Engineer: The target is a bacterial flavin reductase: MDRSALRSITYGLYVITVKAGSHQNGQIANTVFQVSSEPPIIAVGINRQNYSYGLIRESKNFVISVLSKEAPLSLVGLFGFKSGRDVDKLGQVKYEVTSKGIPYLIENSLAYFELEVLKEIEVSTHNIFIGRLTDAVVLKKGEPMTYAYYHQLKNGTTPKTAPTFVKEMEV

The starting nanobody, with each chain numbered sequentially, is: QVQLQESGGGLVQPGGSLRLSCAASGDSISGYNLGWYRQSPGKQRELVATINSRNWAAHVYSVKGRFTISRENAKNAWYLQMNSLKPEDTGVYYCHASRFRRPDSWGQGTQVTVSS

Predicted complex (target, then binder):
């Protein structure tokens, strides 16, 4: 088995945001894909140890923000390497809220999707949340951030002057 | 720990204005995320607006353009300016403060009634 073959899978890079009661969080996710177009159904994989996992299960709603390719590594690091149990991530960024009060990113975001959880599937350390699209908004034109491009930047292949190197993590 | 007291509620006609104030004591609000929530009869408490420790405000869609949250750290207080009030805005309004690793703090609530 050659596990390096897994690197050929392509992903985007997204921020998942959620609010349950007065508690909210955001986290990086690359395991986002659209399952069907009619109705529009989107899936996302979330580690059960992440702060967002419990919030999504409690609220049954979440938002996916599509990051711009121009998003700085510090933004990815904030949502990818810090825990919302330890850091107020959303207190450090500009955001607005949906009609349900769920935060969505304004800066470095091309679009957002609001989703209602239909079901979740436990798979190893993660749950797959299956969401029905309840709203979608384009915020600006631009190229989306990809997982491959993010890793290229993180490893310093283009700019060794990048403000931070971040490792992939789900928090 | 921070204690919260709302003021400024009352009865107002549709199209009118009110300004809610939340006064905090016992701790500085400068490190807190602050908010206003409301509860209509028979409904759950819902978010109206928030303002974070970096002075970034967010408002739910139903009040955008009509309500404005603001904070004055020097006075240890924050506000909700409510303009163009509608009967649907009727409810008990609660101020809220949160900080990492501390229990949330809530005011006791102030009644806002929009009726002709």
């Amino acid at each position: 088995m050659d596990r390096s073959a897994l690197r050929s899978i392509t992903y985007g890079l997204y921020v998942i945001t959620v609010k349950a009661g007065s508690h909210q969080n955001g986290q990086i996710a690359n395991t986002v894909f659209q399952v069907s177009s009619e109705p529009p159904i989107i899936a996302v994989g979330i580690n059960r140890q992440n702060y967002s996992y419990g919030l999504i299960r409690e609220s049954k709603n979440f938002v996916i923000s599509v990051l711009s390719k121009e998003a700085p590594l510090s933004l990815v690091g904030l949502f990818g390497f810090k825990s919302g149990r330890d850091v107020d991530k959303l207190g450090q960024v500009k955001y607005e809220v949906t009609s349900k009060g769920i935060p969505y990113l304004i800066e470095n975001s091309l679009a957002y999707f609001e989703l209602e959880v239909l079901k979740e599937i436990e798979v190893s350390t993660h749950n797959i949340f299956i969401g029905r699209l309840t709203d979608a908004v384009v915020l600006k034109k631009g190229e989306p951030m990809t997982y491959a491009y993010y890793h290229q930047l993180k490893n310093g292949t283009t700019p060794k002057t990048a403000p931070t190197f971040v490792k992939e993590m789900e928090v | 720990q921070v204690q919260l007291q709302e003021s400024g509620g009352g009865l107002v006609q549709p199209g009118g204005s009110l300004r809610l104030s939340c006064a905090a004591s016992g701790d500085s609000i400068s490190g807190y995320n602050l908010g206003w929530y409301r509860q209509s009869p028979g409904k759950q408490r819902e978010l109206v607006a928030t303002i974070n420790s970096r002075n970034w405000a967010a408002h739910v869609y139903s009040v955008k353009g009509r309500f404005t949250i603001s904070r004055e750290n020097a006075k240890n207080a924050w506000y909700l300016q409510m303009n163009s009030l509608k009967p649907e805005d009727t409810g008990v309004y609660y101020c809220h403060a949160s900080r990492f690793r501390r229990p949330d703090s809530w005011g006791q609530g102030t009644q806002v009634t929009v009726s002709s």

Analyst: All structures and binding outcomes here are predictions, untested by experiment.

Engineer: In the binder's CDR2, Asn52 hydrogen-bonds to the backbone of target Gly91. What does Asn52Tyr do?

Analyst: Predicted affinity falls, and no reliable pose emerges. The ring is probably too bulky to sit against that backbone.

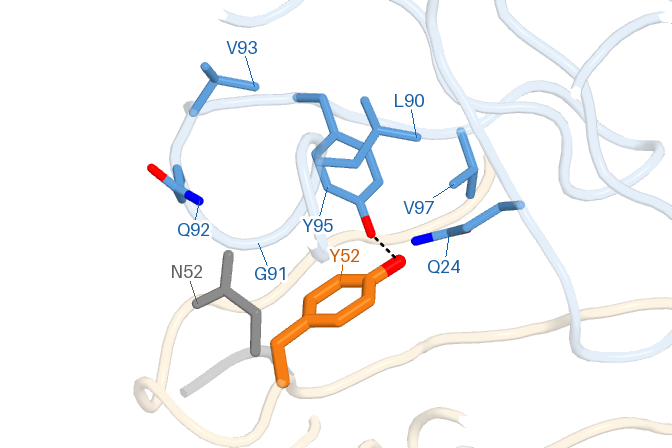
Asn52Tyr near target Leu90 to Val93, with the old side chain gray, the new one orange and target residues blue. Here and below, any dashes link polar atoms that lie close in one sampled model; the text follows the consensus of the predictions, so the two can differ.

Engineer: And Ser53Pro/Ala57Gly? Ser53 has no stable contact, while Ala57 grazes target Tyr95 and Glu96.

Analyst: A predicted gain, so both swaps carry forward. Pro53 rests on target Gly91, and binder Asn52 shifts its hydrogen bonding to the backbone of target Leu90 and Val93. The pair may reshape CDR2 to fit better.

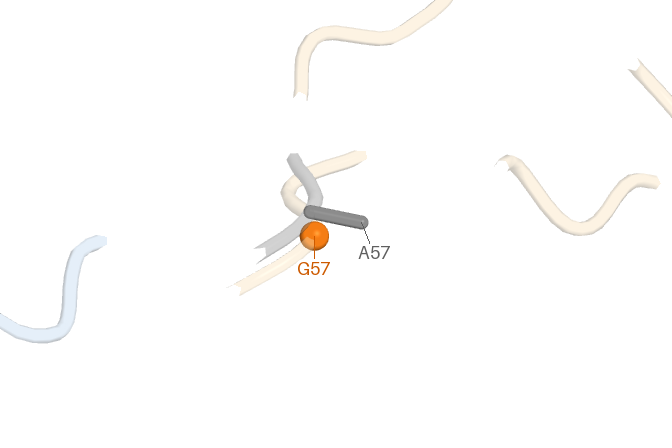
Ala57Gly, with no target residue near enough to draw.

Engineer: What about Arg54Gly/Phe100Ile/Arg101Gly? Arg54 lies against target Gln92. In CDR3, Phe100 covers target Arg85 and Asp86, which Arg101 only brushes.

Analyst: Predicted affinity rises, making this the best design so far. Ile100 spans target Arg85 through Asp88, Gly54 skims target Gly91, and Gly101 has no lasting contact. Broader packing may help, though no swap is isolated.

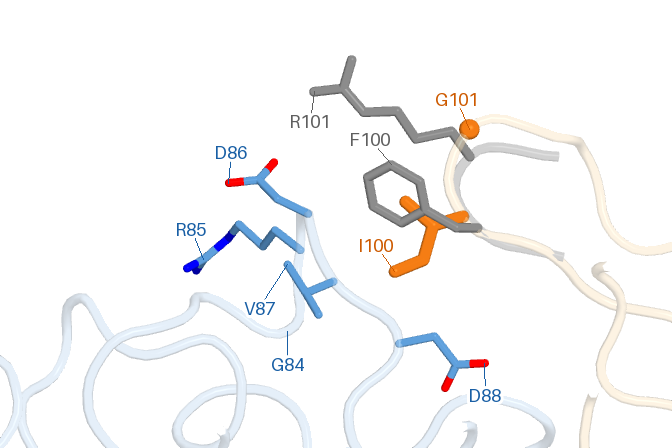
Phe100Ile/Arg101Gly beside target Gly84 to Asp88.

Engineer: Take Asn33Arg/Ile100Gly. Asn33, in CDR1, hydrogen-bonds to target Asp88, and Ile100 lies along the target's Arg85 to Asp88 loop.

Analyst: The predicted loss is large, with no trustworthy binding mode. The variant likely gives up two holds on the same loop.

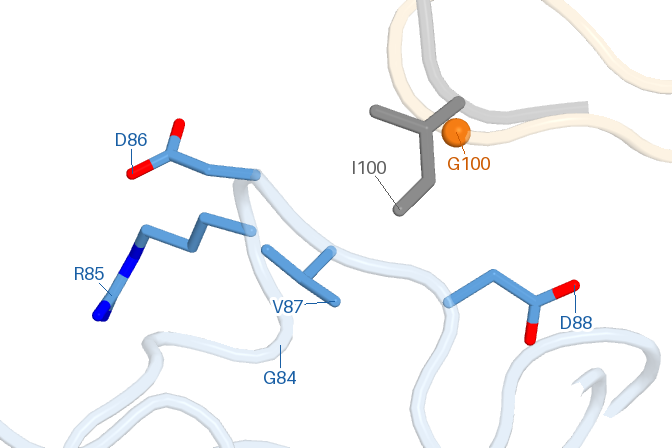
Ile100Gly laid onto the earlier design's pose, near target Gly84 to Asp88.

Engineer: How does Asn52Ser/Asp104Thr fare? Asn52 bonds to the backbone of target Leu90 and Val93, and Asp104 to target Ser22.

Analyst: It is computed to be strongly unfavorable, and the nanobody's placement becomes uncertain. Serine may be too short to bridge those backbone groups, but either swap could be responsible.

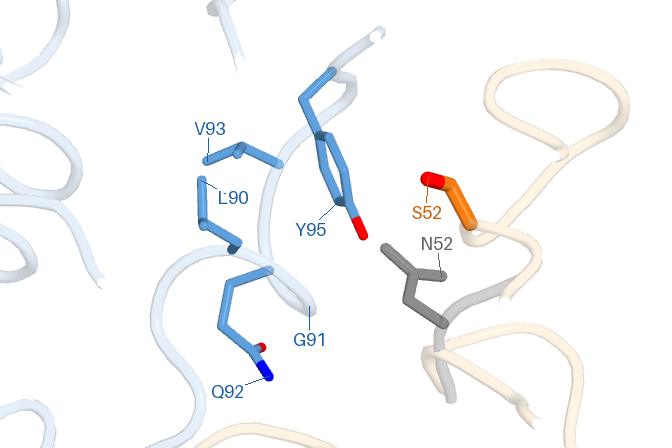
Asn52Ser beside target Leu90 to Val93.

Engineer: And Gly54Asp/Ile100Tyr? Gly54 just reaches target Gly91, and Ile100 sits on the target's Arg85 loop.

Analyst: Predicted affinity falls sharply. Without a dependable pose, I can only suggest that CDR2 needs glycine's flexibility or that tyrosine fits the loop poorly.

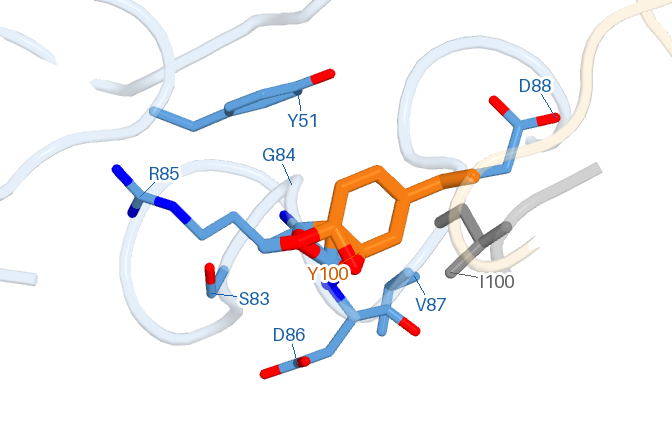
Ile100Tyr with target Tyr51 and Ser83 to Asp88.

Engineer: What of Ile100Leu/Gly101Arg? Ile100 contacts target Arg85 through Asp88, while Gly101 has no regular partner.

Analyst: The predicted effect is positive, and both swaps stay. Leu100 lies on target Asp86 through Asp88. The restored Arg101 forms a salt bridge with target Asp86 and a hydrogen bond to the backbone of target Arg85. Leucine may help position it, though their contributions can't be separated.

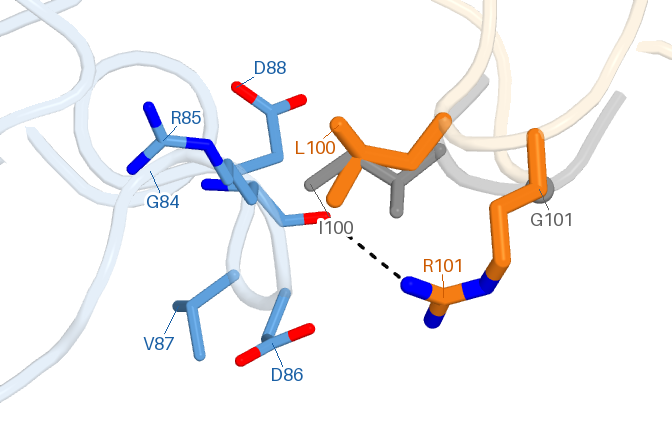
Ile100Leu/Gly101Arg beside target Gly84 to Asp88.

Engineer: Consider Asn33Glu/Pro53Ser/Gly57Glu. Asn33 bonds to target Asp88, Pro53 presses on target Gly91, and Gly57 brushes target Glu96.

Analyst: A large predicted loss, leaving no convincing pose. Both glutamates would sit near acidic target residues, so repulsion is plausible.

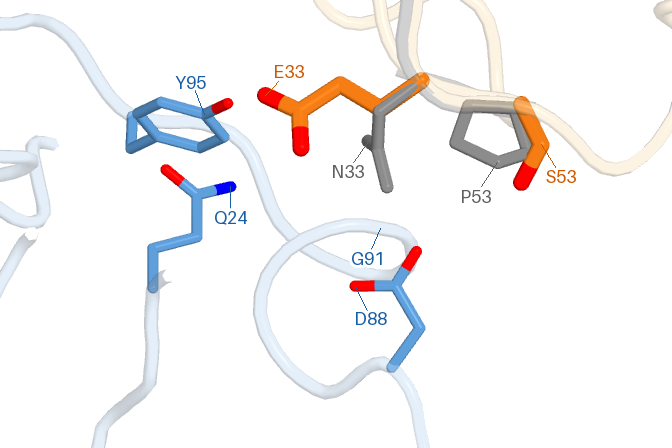
Asn33Glu/Pro53Ser laid onto the earlier design's pose, near target Asp88 and Gly91.

Engineer: And Asn33Phe/Asn52Ser? These asparagines bond to target Asp88 and to the backbone of target Leu90 and Val93, respectively.

Analyst: The predicted effect is strongly negative. Phe33 nestles among target Asp88, Leu90, Gly91 and Tyr95, while Ser52 hardly reaches Gly91. Added packing apparently can't replace the lost hydrogen bonds.

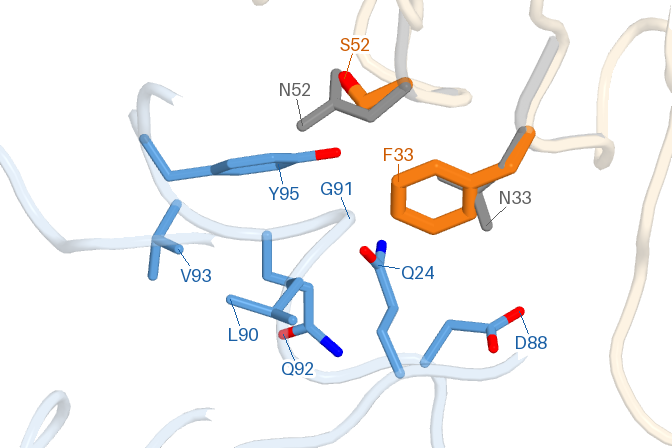
Asn33Phe/Asn52Ser among target Asp88, Leu90, Gly91, Val93 and Tyr95.

Engineer: Binder Thr50 leans on target Tyr95. What happens with Thr50Leu?

Analyst: Predicted affinity is about unchanged, so threonine stays. Leucine meets the same ring, and binder Val60 gains contact with target Val97. Either side chain seems to supply enough nonpolar surface.

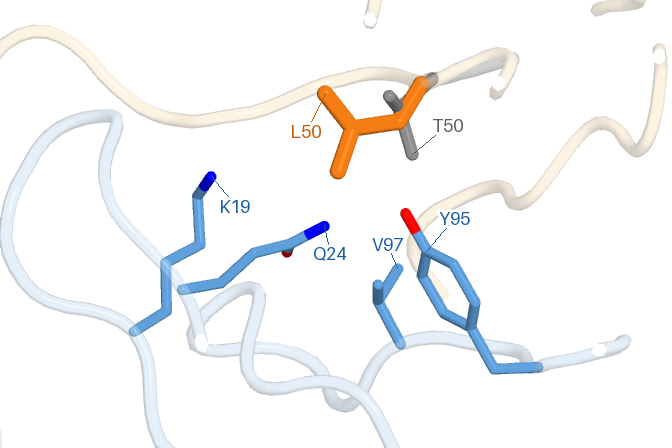
Thr50Leu near target Tyr95 and Val97.

Engineer: Then Thr50Asn/Arg101Val? Thr50 touches target Tyr95, and Arg101 holds target Arg85 and Asp86.

Analyst: This is computed to be highly unfavorable. Asn50 hydrogen-bonds to Tyr95 and binder Val60 meets target Val97, but Val101 makes no stable contact. Losing the salt bridge or threonine's packing could explain it.

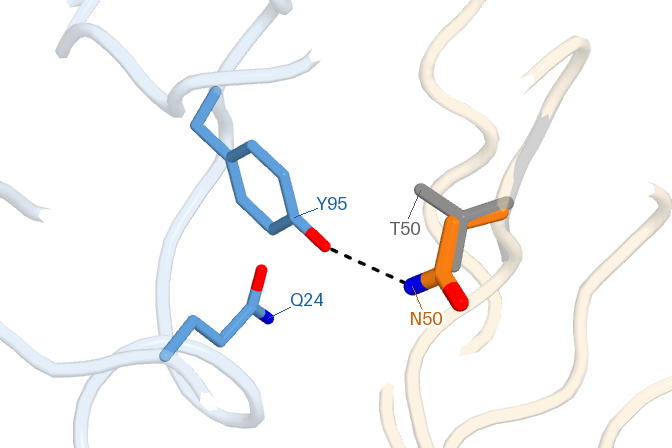
Thr50Asn beside target Gln24 and Tyr95.

Engineer: How about Asn52Ser/Ala58Pro/Ser98Phe? Asn52 bonds to target Leu90 and Val93, Ala58 rests on target Tyr95 and Glu96, and Ser98 grazes target Ser22.

Analyst: Predicted affinity falls steeply, and the complex has no clear arrangement. Serine at binder position 52 is again suspect, though proline could also distort CDR2.

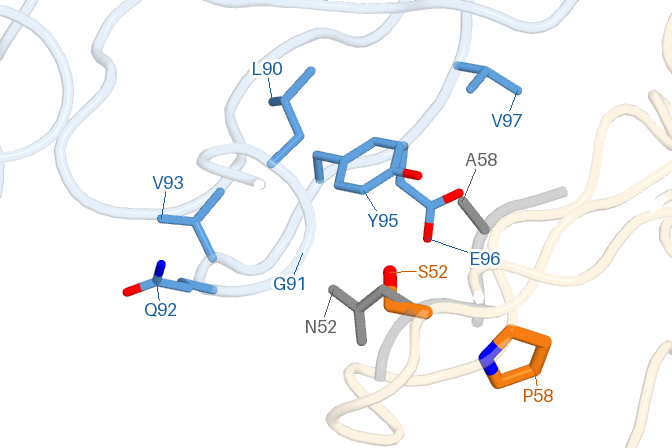
Asn52Ser/Ala58Pro near target Leu90, Val93, Tyr95 and Glu96.

Engineer: And Trp56Phe/Leu100Tyr? Trp56 lies against target Lys94, Tyr95 and Ile106 and bonds to Tyr95's backbone. Leu100 covers target Asp86 through Asp88.

Analyst: The variant brings a large predicted loss. Phe56 contacts target Val93 and Lys94, while Tyr100 hydrogen-bonds to the backbone of target Gly84 through Asp86. Phenylalanine lacks tryptophan's ring NH and breadth, which those new bonds may not offset.

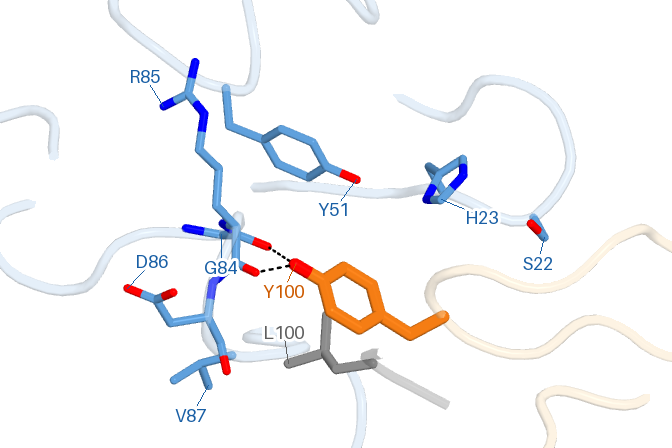
Leu100Tyr beside target Gly84 to Val87.

Engineer: What does Asn33Arg do alone, given Asn33's bond to target Asp88?

Analyst: Its predicted effect is strongly negative. Arg33 turns to target Gln24 and the backbone of target Ser22, and binder Arg101 loses its bond to target Arg85. Despite its complementary charge, arginine seems too long to engage Asp88.

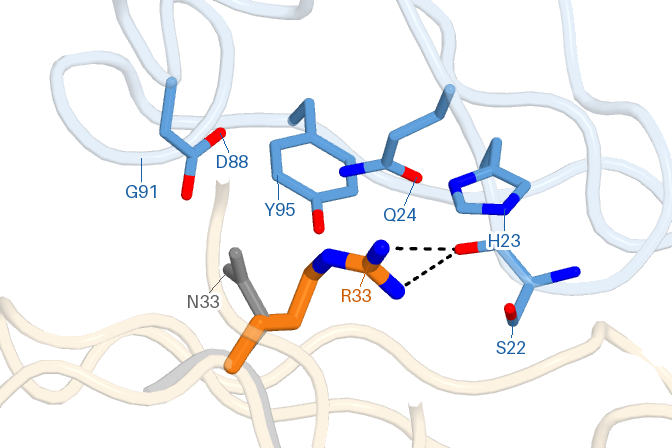
Asn33Arg with target Ser22, Gln24 and Asp88.

Engineer: Binder Asp104 hydrogen-bonds to target Ser22. What about Asp104Val?

Analyst: It is computed to be favorable and joins the best design so far. Val104 sits against Ser22, and binder His96 takes up hydrogen bonding to that serine. This may keep the serine satisfied without burying a charge.

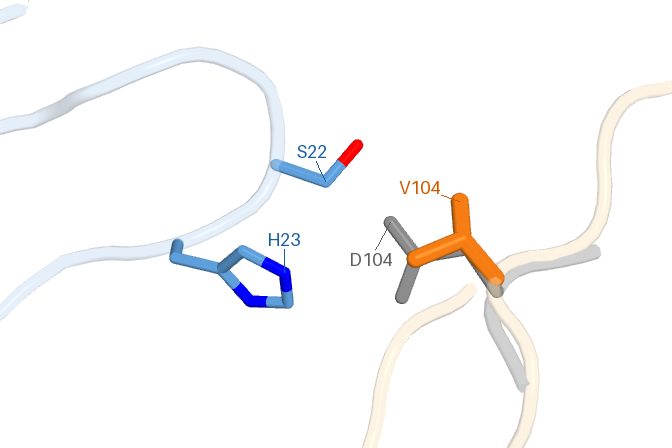
Asp104Val beside target Ser22 and His23.

Engineer: And Asn52Glu/Ala58Pro? Asn52 holds the backbone of target Leu90 and Val93, and Ala58 meets target Tyr95 and Glu96.

Analyst: A heavy predicted loss, with no credible pose. Glutamate's side chain can't donate hydrogen bonds as asparagine's does, which probably matters, although proline may contribute.

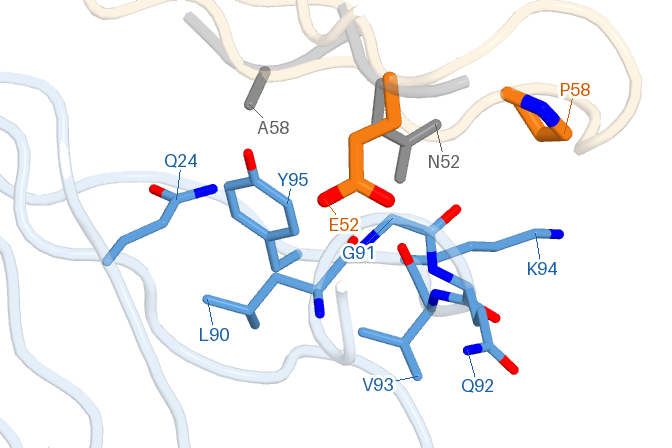
Asn52Glu/Ala58Pro laid onto the earlier design's pose, near target Leu90 to Tyr95.

Engineer: What comes of Pro53Glu/Leu100Phe? Pro53 touches target Gly91, and Leu100 now spans target Arg85 through Asp88.

Analyst: Predicted affinity falls greatly. Glu53 and binder Asn52 gain bonds to Gly91's backbone, but the glutamate sits near target Asp88, where like charges probably repel. Phe100 also misses Asp88, and binder His96 loses its bond to target Ser22.

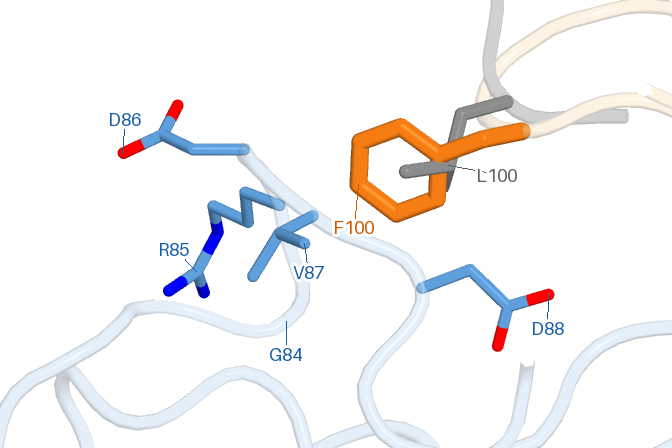
Leu100Phe beside target Gly84 to Asp88.

Engineer: And Pro53Lys/His96Ala/Val104Ser? Pro53 rests on target Gly91, while His96 and Val104 share target Ser22.

Analyst: The predicted effect is very negative. No reliable pose remains to explain it, but the swaps may loosen both patches at once.

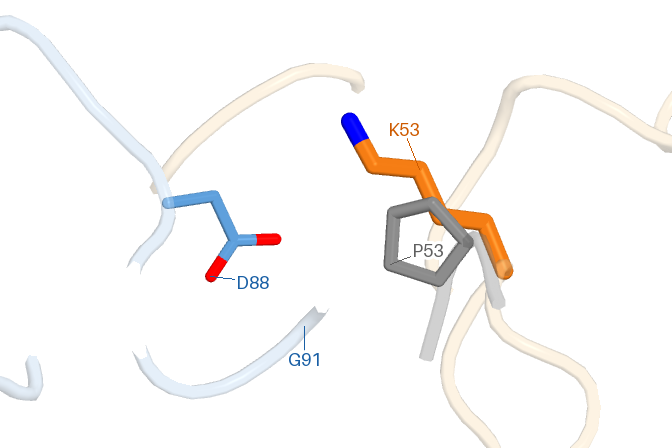
Pro53Lys near target Asp88 and Gly91.

Engineer: Which design is best overall?

Analyst: The one carrying Ser53Pro/Arg54Gly/Ala57Gly/Phe100Leu/Asp104Val, a large predicted gain over the start with a confidently modelled interface: QVQLQESGGGLVQPGGSLRLSCAASGDSISGYNLGWYRQSPGKQRELVATINPGNWGAHVYSVKGRFTISRENAKNAWYLQMNSLKPEDTGVYYCHASRLRRPVSWGQGTQVTVSS

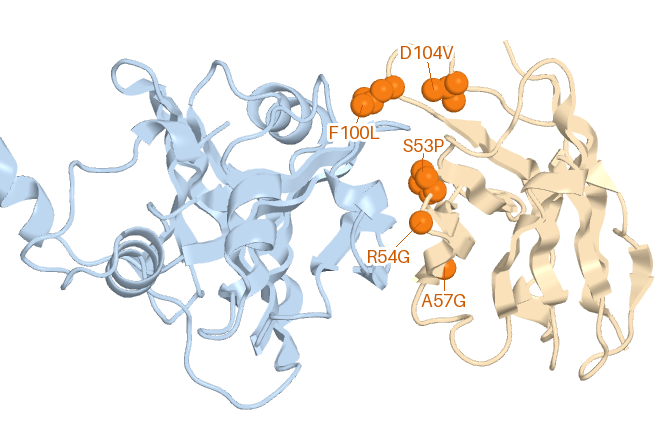
The final complex, with the target pale blue, the binder pale orange and side chains that differ from the start as orange spheres.

Engineer: So what does this target want from a binder?

Analyst: The predictions favor short amides at binder positions 33 and 52, bonding to target Asp88 and the backbone of target Leu90 and Val93. In CDR2, they favor Pro53 with glycines at 54 and 57, plus Trp56 and a small Ala58 against the strand around target Tyr95. Binder position 50 accepts threonine or leucine.

In CDR3, they favor aliphatic Leu100 paired with positive Arg101 on the target's Arg85 to Asp88 loop, and nonpolar Val104 beside His96 at target Ser22.

They disfavor arginine at binder position 33 and tyrosine at 52. On the weaker evidence of combined swaps, they also argue against other replacements of those asparagines, acidic side chains near target Asp88 or Glu96, proline at binder position 58, and aromatics or glycine at 100.